# Designing a nanobody against an archaeal flavodoxin-like protein

The target is a flavodoxin-like domain-containing protein from Archaea.

Target sequence: METLITYDSAKGDAGKVAKAICSGIKQMGFTDVNCKAADKVTAADLQRADVWIMGSPSGFLAGRRIIKVIGGAPRDSNVKGFAFDTRLPGANIGPSEKIAMAMSAKGVDVMGKTYFSLGPGNALIEGEEELAVAYGRNLVNRFR

Starting nanobody, numbered sequentially rather than by an antibody scheme: EVQLVESGGGLVQAGGSLRLSCVASGITFSDKRMAWYRQPPGNERDWVATIESKLTAYADSVKGRFTVSRDNAKNTLYLQMNSLEPEDTATYYCWDDEYAIWGQGTLVTVSS

Here is the predicted structure of the unmutated complex.
Amino acid sequence: METLITYDSAKGDAGKVAKAICSGIKQMGFTDVNCKAADKVTAADLQRADVWIMGSPSGFLAGRRIIKVIGGAPRDSNVKGFAFDTRLPGANIGPSEKIAMAMSAKGVDVMGKTYFSLGPGNALIEGEEELAVAYGRNLVNRFR
Amino acid sequence: EVQLVESGGGLVQAGGSLRLSCVASGITFSDKRMAWYRQPPGNERDWVATIESKLTAYADSVKGRFTVSRDNAKNTLYLQMNSLEPEDTATYYCWDDEYAIWGQGTLVTVSS
Repeated sequence: METLITYDSAKGDAGKVAKAICSGIKQMGFTDVNCKAADKVTAADLQRADVWIMGSPSGFLAGRRIIKVIGGAPRDSNVKGFAFDTRLPGANIGPSEKIAMAMSAKGVDVMGKTYFSLGPGNALIEGEEELAVAYGRNLVNRFR
Repeated sequence: EVQLVESGGGLVQAGGSLRLSCVASGITFSDKRMAWYRQPPGNERDWVATIESKLTAYADSVKGRFTVSRDNAKNTLYLQMNSLEPEDTATYYCWDDEYAIWGQGTLVTVSS
């Protein structure tokens, strides 16, 4: 089982979340995890992965880089997908919705969406990084 | 109007246990993020525990001693606190991330 985790590097700590999720998955013994910024993802990365975990911070044109990565992939109904975003408290929705829709349009089995909260300066609030690690540990239960 | 009301605080000896409750009104609980924070006397608010859906996370200082849970039918968030230490003395606050609101707080005092 090979997992691709990718994120938009824009302000809003999606990279920090992606790395925390990666750490949580590895803690469960799943070491075939490739965590890359969206601009480093190759077509080979997308084709090798059995699991896609993709996320973006909220903001102007949020999710567009991730949606572009998905758009460049061939259709594949054997991939399981998870979307995440980072957002300010009180926000009802974020780019994970559009990311999940783009995955679904490619035939990906979208298994879940989640978010993590930002505070001042578009940085994760205290406790969110630990929650992202816990999310990664729990996520492996859905790989099977 | 949305309100969070904490209760269950009090004076307890070291090694003791308390269960805090946070009751929401004006909303229906969901799987969305809620948390407990605490403010020791003369200090800033510190994160204690977060719950989203069934997923939980804890500050290192309380891991293994505190448990966060919720009962959506009762619109109530809980914090079970075991093996209390004097350093746990603080006003404990409930936080609802969806509405970005705090409760009024409940005081816990742990005596040696």

Every structure and binding outcome described here comes from computational prediction, not from measurement.

## W95I

What happens when W95 in the binder's CDR3 becomes isoleucine?

W95I is predicted to bind worse, so the starting design remains the parent sequence, the one on which changes are made. A broad aromatic ring gives way to a smaller, branched side chain, but neither design is placed reliably enough for contacts to explain the result.

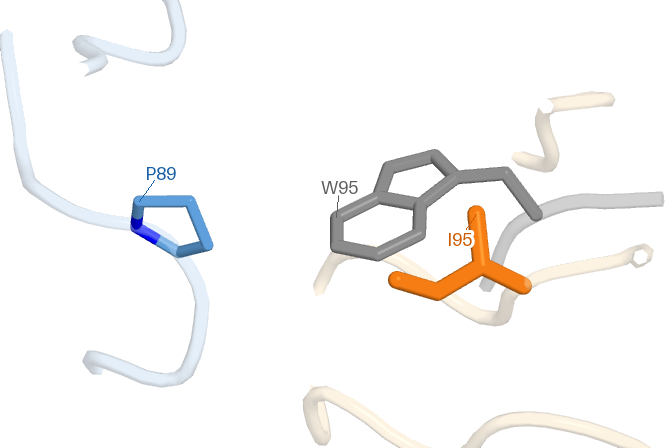
W95I beside target P89, with the old side chain in gray, the new one in orange and the target in blue. Dashes in these pictures mark polar contacts in a single prediction; a bond that most other predictions lack is treated as absent in the text.

## L55K

How does lysine fare in place of L55 in CDR2?

The L55K variant is predicted to bind worse and is dropped. It trades a hydrophobic side chain for a charged one, though without a dependable model of either complex the cause stays open.

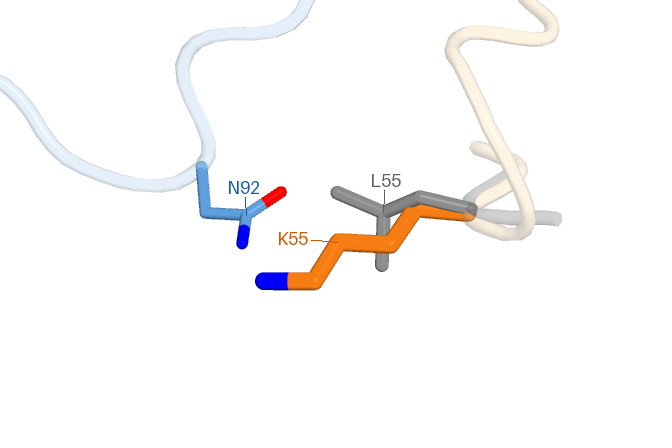
L55K near target N92, with the old binder superimposed on the new pose.

## D97F

What follows from replacing CDR3's D97 with phenylalanine?

D97F is predicted to bind better and becomes the parent sequence. The binder now has a well-defined placement: F97 rests against target Y115, S117 and E128, and its backbone hydrogen-bonds to that of target G90. The ring probably covers this surface as a short, charged aspartate cannot.

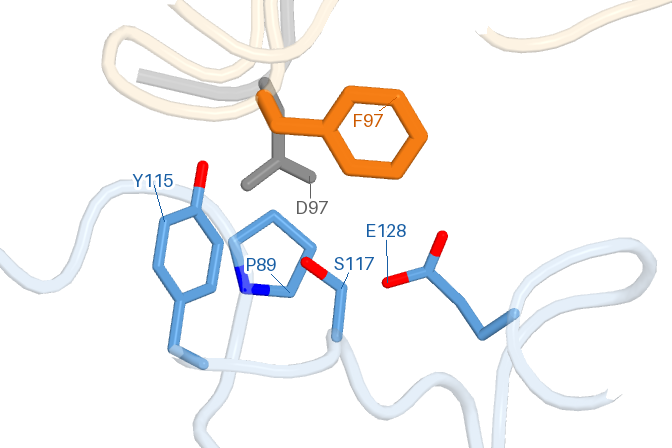
D97F with target P89, Y115, S117 and E128.

## R33K, T56A, F97L and E98Y

How do R33K in CDR1, T56A in CDR2, and F97L and E98Y in CDR3 work together?

This variant is predicted to bind worse and is set aside. Like arginine, K33 forms a salt bridge with target E128 and a hydrogen bond to the target's Y115 backbone, but it stops packing against F116. L97 only grazes the target, as position 56 does before and after. Y98 gains hydrogen bonds to target G90 and N92, while binder T50 and W95 lose their packing against target L131 and P89, respectively. Lost packing may outweigh the new bonds, but no single change can be blamed.

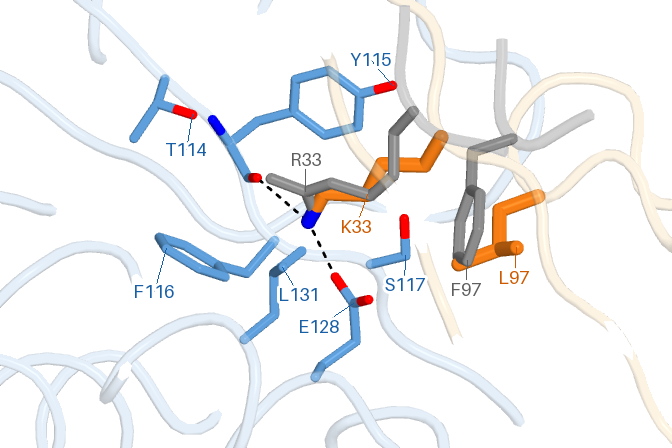
R33K and F97L with target T114, Y115, F116, S117, E128 and L131.

## F97Y

Does adding a hydroxyl to the binder's F97 matter?

With F97Y, the nanobody is predicted to bind worse, so phenylalanine stays. Its ring lies against target Y115, S117 and E128, whereas the tyrosine variant has no trustworthy placement. The hydroxyl may lack room or a hydrogen-bonding partner there.

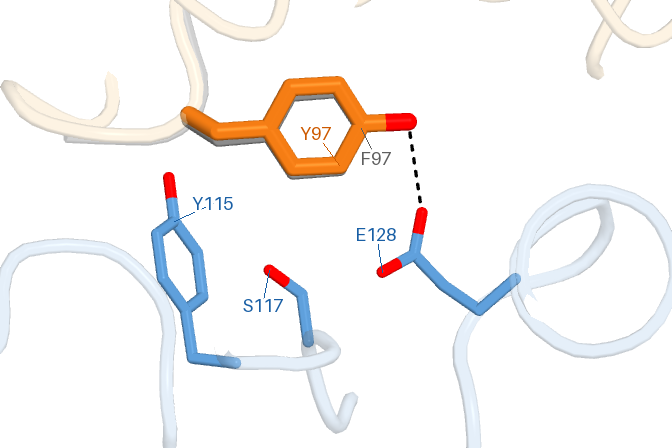
F97Y with target Y115, S117 and E128.

## R33G, T50L, E52Y and A57S

What if R33G accompanies the CDR2 changes T50L, E52Y and A57S?

The combination is predicted to bind far worse. In the parent sequence all four residues touch target L131, E52 only lightly, and R33 pairs with target E128. Glycine cannot supply that salt bridge, a plausible contributor, but the variant's position is uncertain and the changes cannot be separated.

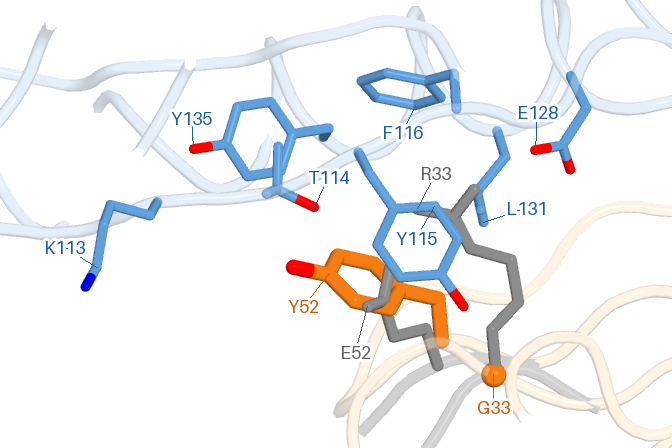
R33G and E52Y overlaid on the earlier pose, with target K113, T114, Y115, F116, E128, L131 and Y135.

## R33P

What does proline do at binder position 33?

R33P alone yields a variant predicted to bind far worse, with no settled binding mode. Proline can replace neither arginine's charge pairing with target E128 nor its hydrogen bond to the Y115 backbone. Those losses probably matter, although proline may also distort the binder's backbone.

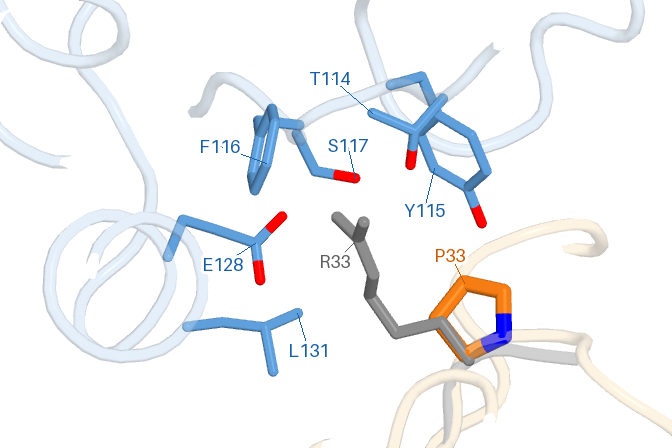
R33P overlaid on the earlier pose, with target T114, Y115, F116, S117, E128 and L131.

## A100L

How does the binder respond when A100 in CDR3 becomes leucine?

A100L is predicted to bind far worse. Alanine sits against P89 in a target loop, and with leucine the complex is no longer modelled reliably. Leucine's branched, wholly nonpolar shape may fit this loop poorly.

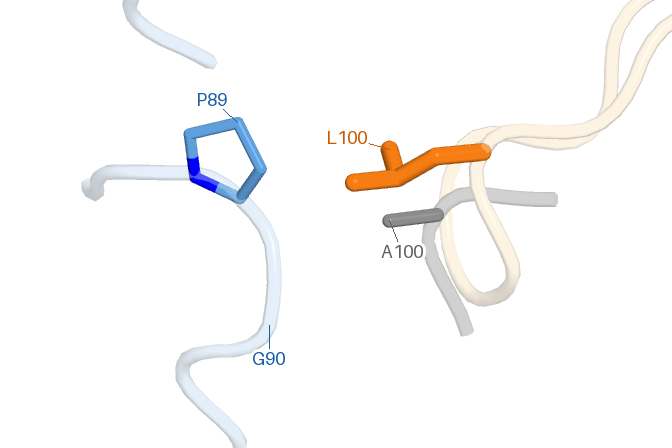
A100L with target P89 and G90.

## A57G

What comes of removing the methyl group from CDR2's A57?

The A57G variant is predicted to bind far worse, and its placement becomes uncertain. Alanine nestles against E130 and L131 on a target helix. Glycine gives up that side chain and adds flexibility, either of which could account for the decline.

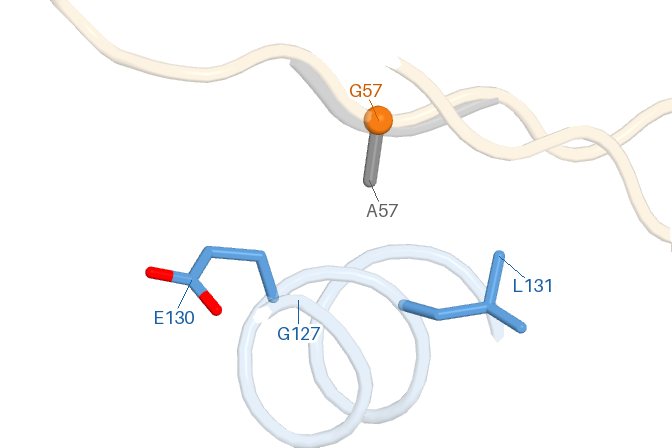
A57G overlaid on the earlier pose, with target G127, E130 and L131.

## L55A

What is the effect of shortening binder L55 to alanine?

L55A is predicted to bind far worse. Leucine reaches Y135 and N138, farther along the same target helix. Alanine is probably too short to cover them, though the variant has no reliable structure to confirm this.

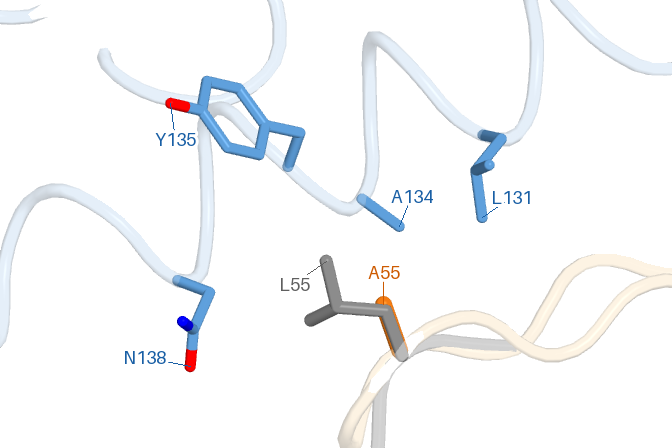
L55A overlaid on the earlier pose, with target L131, A134, Y135 and N138.

## A100G

How does glycine compare with alanine at binder position 100?

Carrying A100G, the nanobody is predicted to bind far worse, and it loses its clear placement. Removing the methyl group that meets target P89, or loosening CDR3, may be responsible. The parent sequence still carries only D97F.

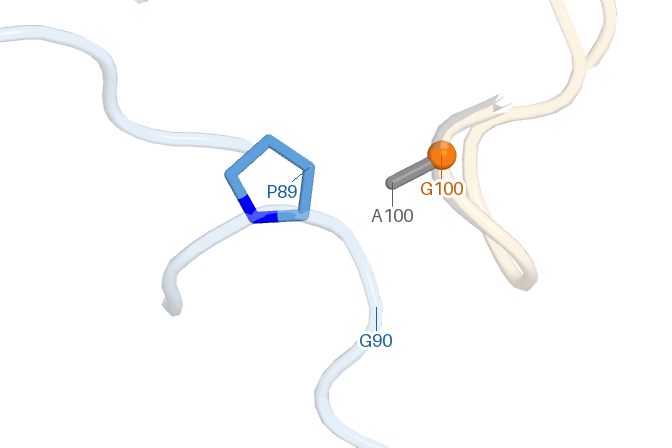
A100G overlaid on the earlier pose, with target P89 and G90.

## E98A

What happens when CDR3's E98 is trimmed to alanine?

E98A is predicted to bind better and joins the parent sequence. Glutamate only brushes target G90, A91, N92 and Y115, and alanine just skims G90 and Y115. No new contact explains the gain, but it may help to remove a charge that has no partner at the interface's edge.

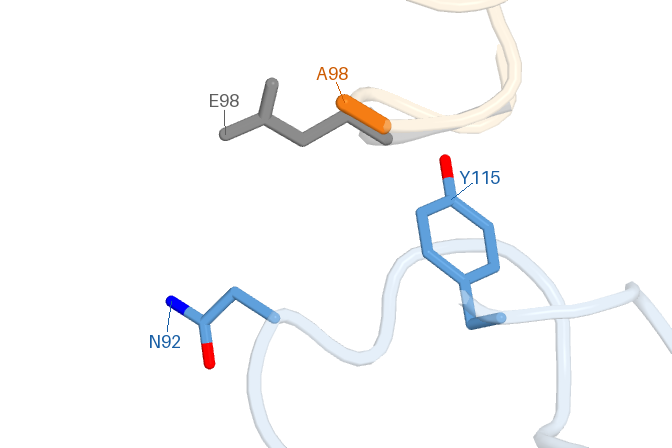
E98A with target N92 and Y115.

## E52D

Does a shorter acid at position 52 in CDR2 make a difference?

The E52D variant is predicted to bind better, and the change is kept. Both acids make only glancing contact with target T114 and L131, so the contacts leave the gain unexplained. Aspartate, with the same charge and one less methylene, may be easier to accommodate.

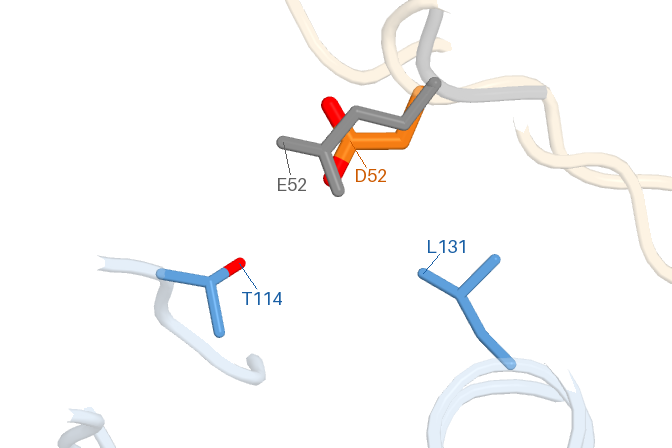
E52D with target T114 and L131.

## R33W, D52E, K54D and A100S

How does the binder fare with R33W, D52E, K54D and A100S at once?

It is predicted to bind far worse, and the parent sequence stands. There, R33 hydrogen-bonds to target T114 and the Y115 backbone and forms a salt bridge with E128, which tryptophan cannot do. D52E undoes a favorable change, A100S alters the residue facing target P89, and K54 has no lasting contact to lose. The variant cannot be placed with confidence, and each change's share is unknown.

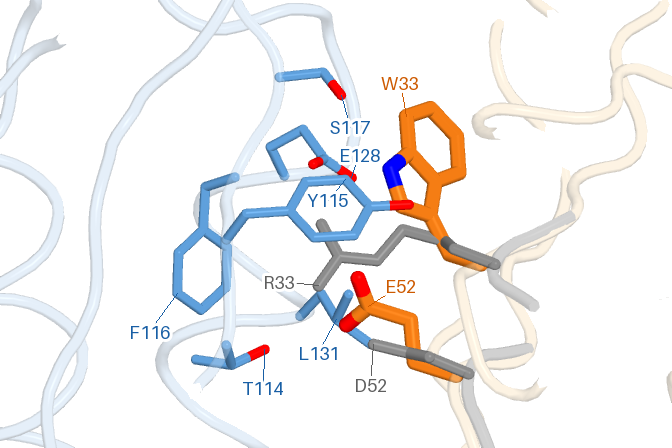
R33W and D52E overlaid on the earlier pose, with target T114, Y115, F116, S117, E128 and L131.

## A57T

What does threonine do in place of binder A57?

A57T is predicted to bind far worse, leaving no well-defined complex. It adds a branch and a hydroxyl where alanine meets target E130 and L131. Taken with A57G, this suggests a close fit suited to a methyl group.

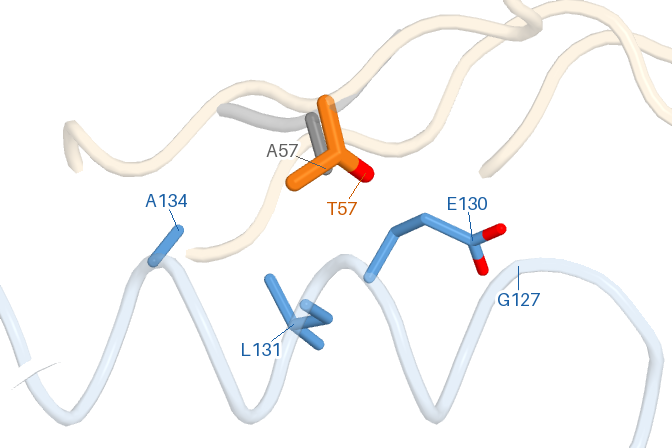
A57T with target G127, E130, L131 and A134.

## S30A, K54D, L55I and A100Q

What results from combining S30A, K54D, L55I and A100Q across the three CDRs?

This variant is predicted to bind far better and becomes the parent sequence. I55 retains leucine's packing against target Y135 and N138 and adds A134. Q100 still meets target P89, and now also lies against G90 and hydrogen-bonds to its backbone, something a leucine side chain cannot do. D54 lightly touches target N138, while position 30 makes no consistent contact before or after.

Elsewhere, binder Y37 and F97 lose their hydrogen bonds to the backbones of target E126 and G90, respectively, and binder W95 no longer packs against target P89. The new contacts of I55 and Q100 plausibly outweigh these losses, but neither change is tested alone.

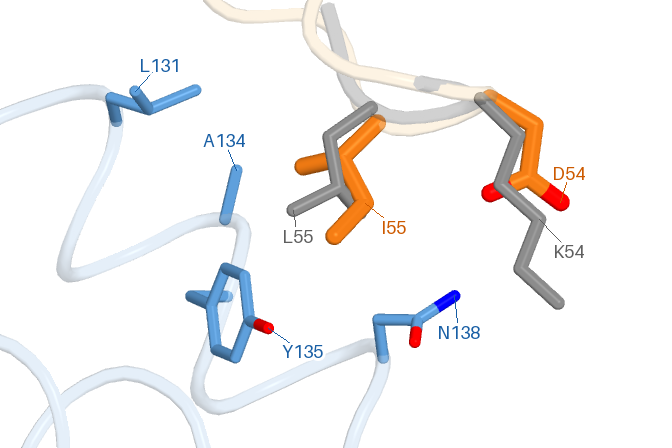
L55I and K54D with target L131, A134, Y135 and N138.

## F97L

How does leucine at binder position 97 fare as a lone change?

F97L is predicted to bind worse, so F97 is retained. The ring presses against target S117 and E128, whereas leucine merely brushes P89, S117 and I125. Hydrophobic character alone seems insufficient without the broad, flat ring.

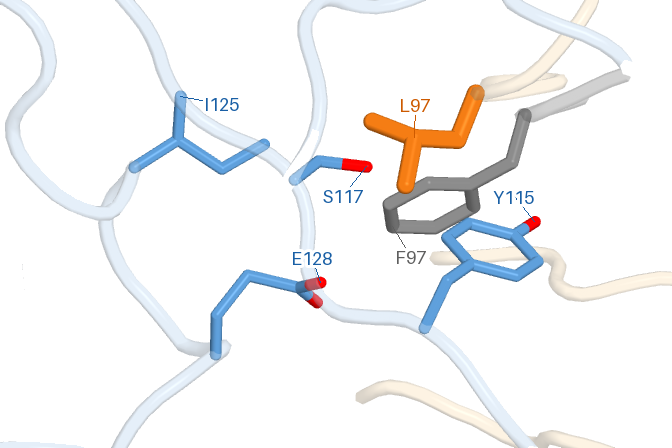
F97L with target Y115, S117, I125 and E128.

## T56L

What follows when T56 in CDR2 becomes leucine?

T56L is predicted to bind about as well as the parent sequence and is not adopted. Threonine has marginal contact with target A134 and R137, and leucine with A134 alone, which suggests that neither contributes much.

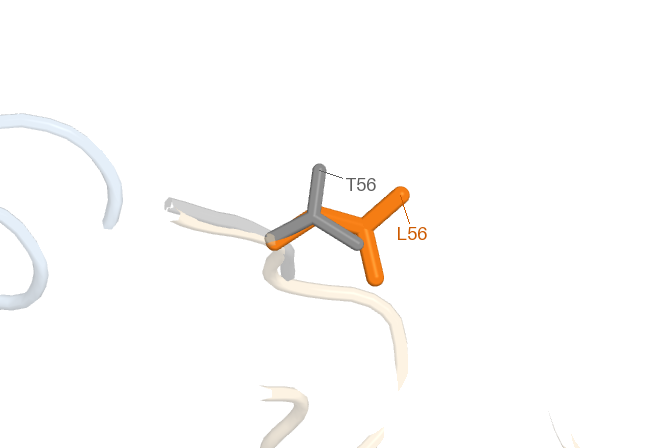
T56L, with no target residue near enough to be drawn.

## What this target wants from a binder

The best design overall carries S30A, E52D, K54D, L55I, D97F, E98A and A100Q. It is predicted to bind far better than the starting nanobody, with a confidently modelled interface.

Final sequence: EVQLVESGGGLVQAGGSLRLSCVASGITFADKRMAWYRQPPGNERDWVATIDSDITAYADSVKGRFTVSRDNAKNTLYLQMNSLEPEDTATYYCWDFAYQIWGQGTLVTVSS

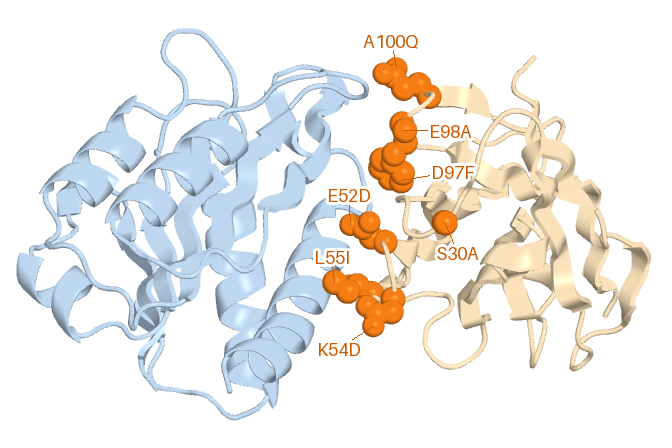
The final complex, with the target in pale blue, the binder in pale orange and side chains that differ from the start as orange spheres.

Against the target's T114–S117 strand and nearby E128, the predictions favor arginine at binder position 33, for its salt bridge, hydrogen bonds and packing, and phenylalanine at 97. At the target's P89–G90 loop they favor a design with glutamine at 100, able both to pack and to hydrogen-bond.

Along the target's E130–N138 helical stretch, they favor alanine at binder position 57 and a larger aliphatic residue at 55. Support for I55, like that for Q100, comes only from a combined variant. Binder T50 and D52 pack against target L131 in the final model, and framework W47 covers target E126, G127 and E130. Framework D46 lies near the like-charged target E126, a possible repulsion that remains untested.

The predictions also prefer aspartate to glutamate at binder position 52 and alanine to glutamate at 98, while threonine and leucine serve similarly at 56. They argue against giving up R33, shrinking or enlarging A57, and using alanine or lysine at 55, tyrosine or leucine at 97, or glycine or leucine at 100.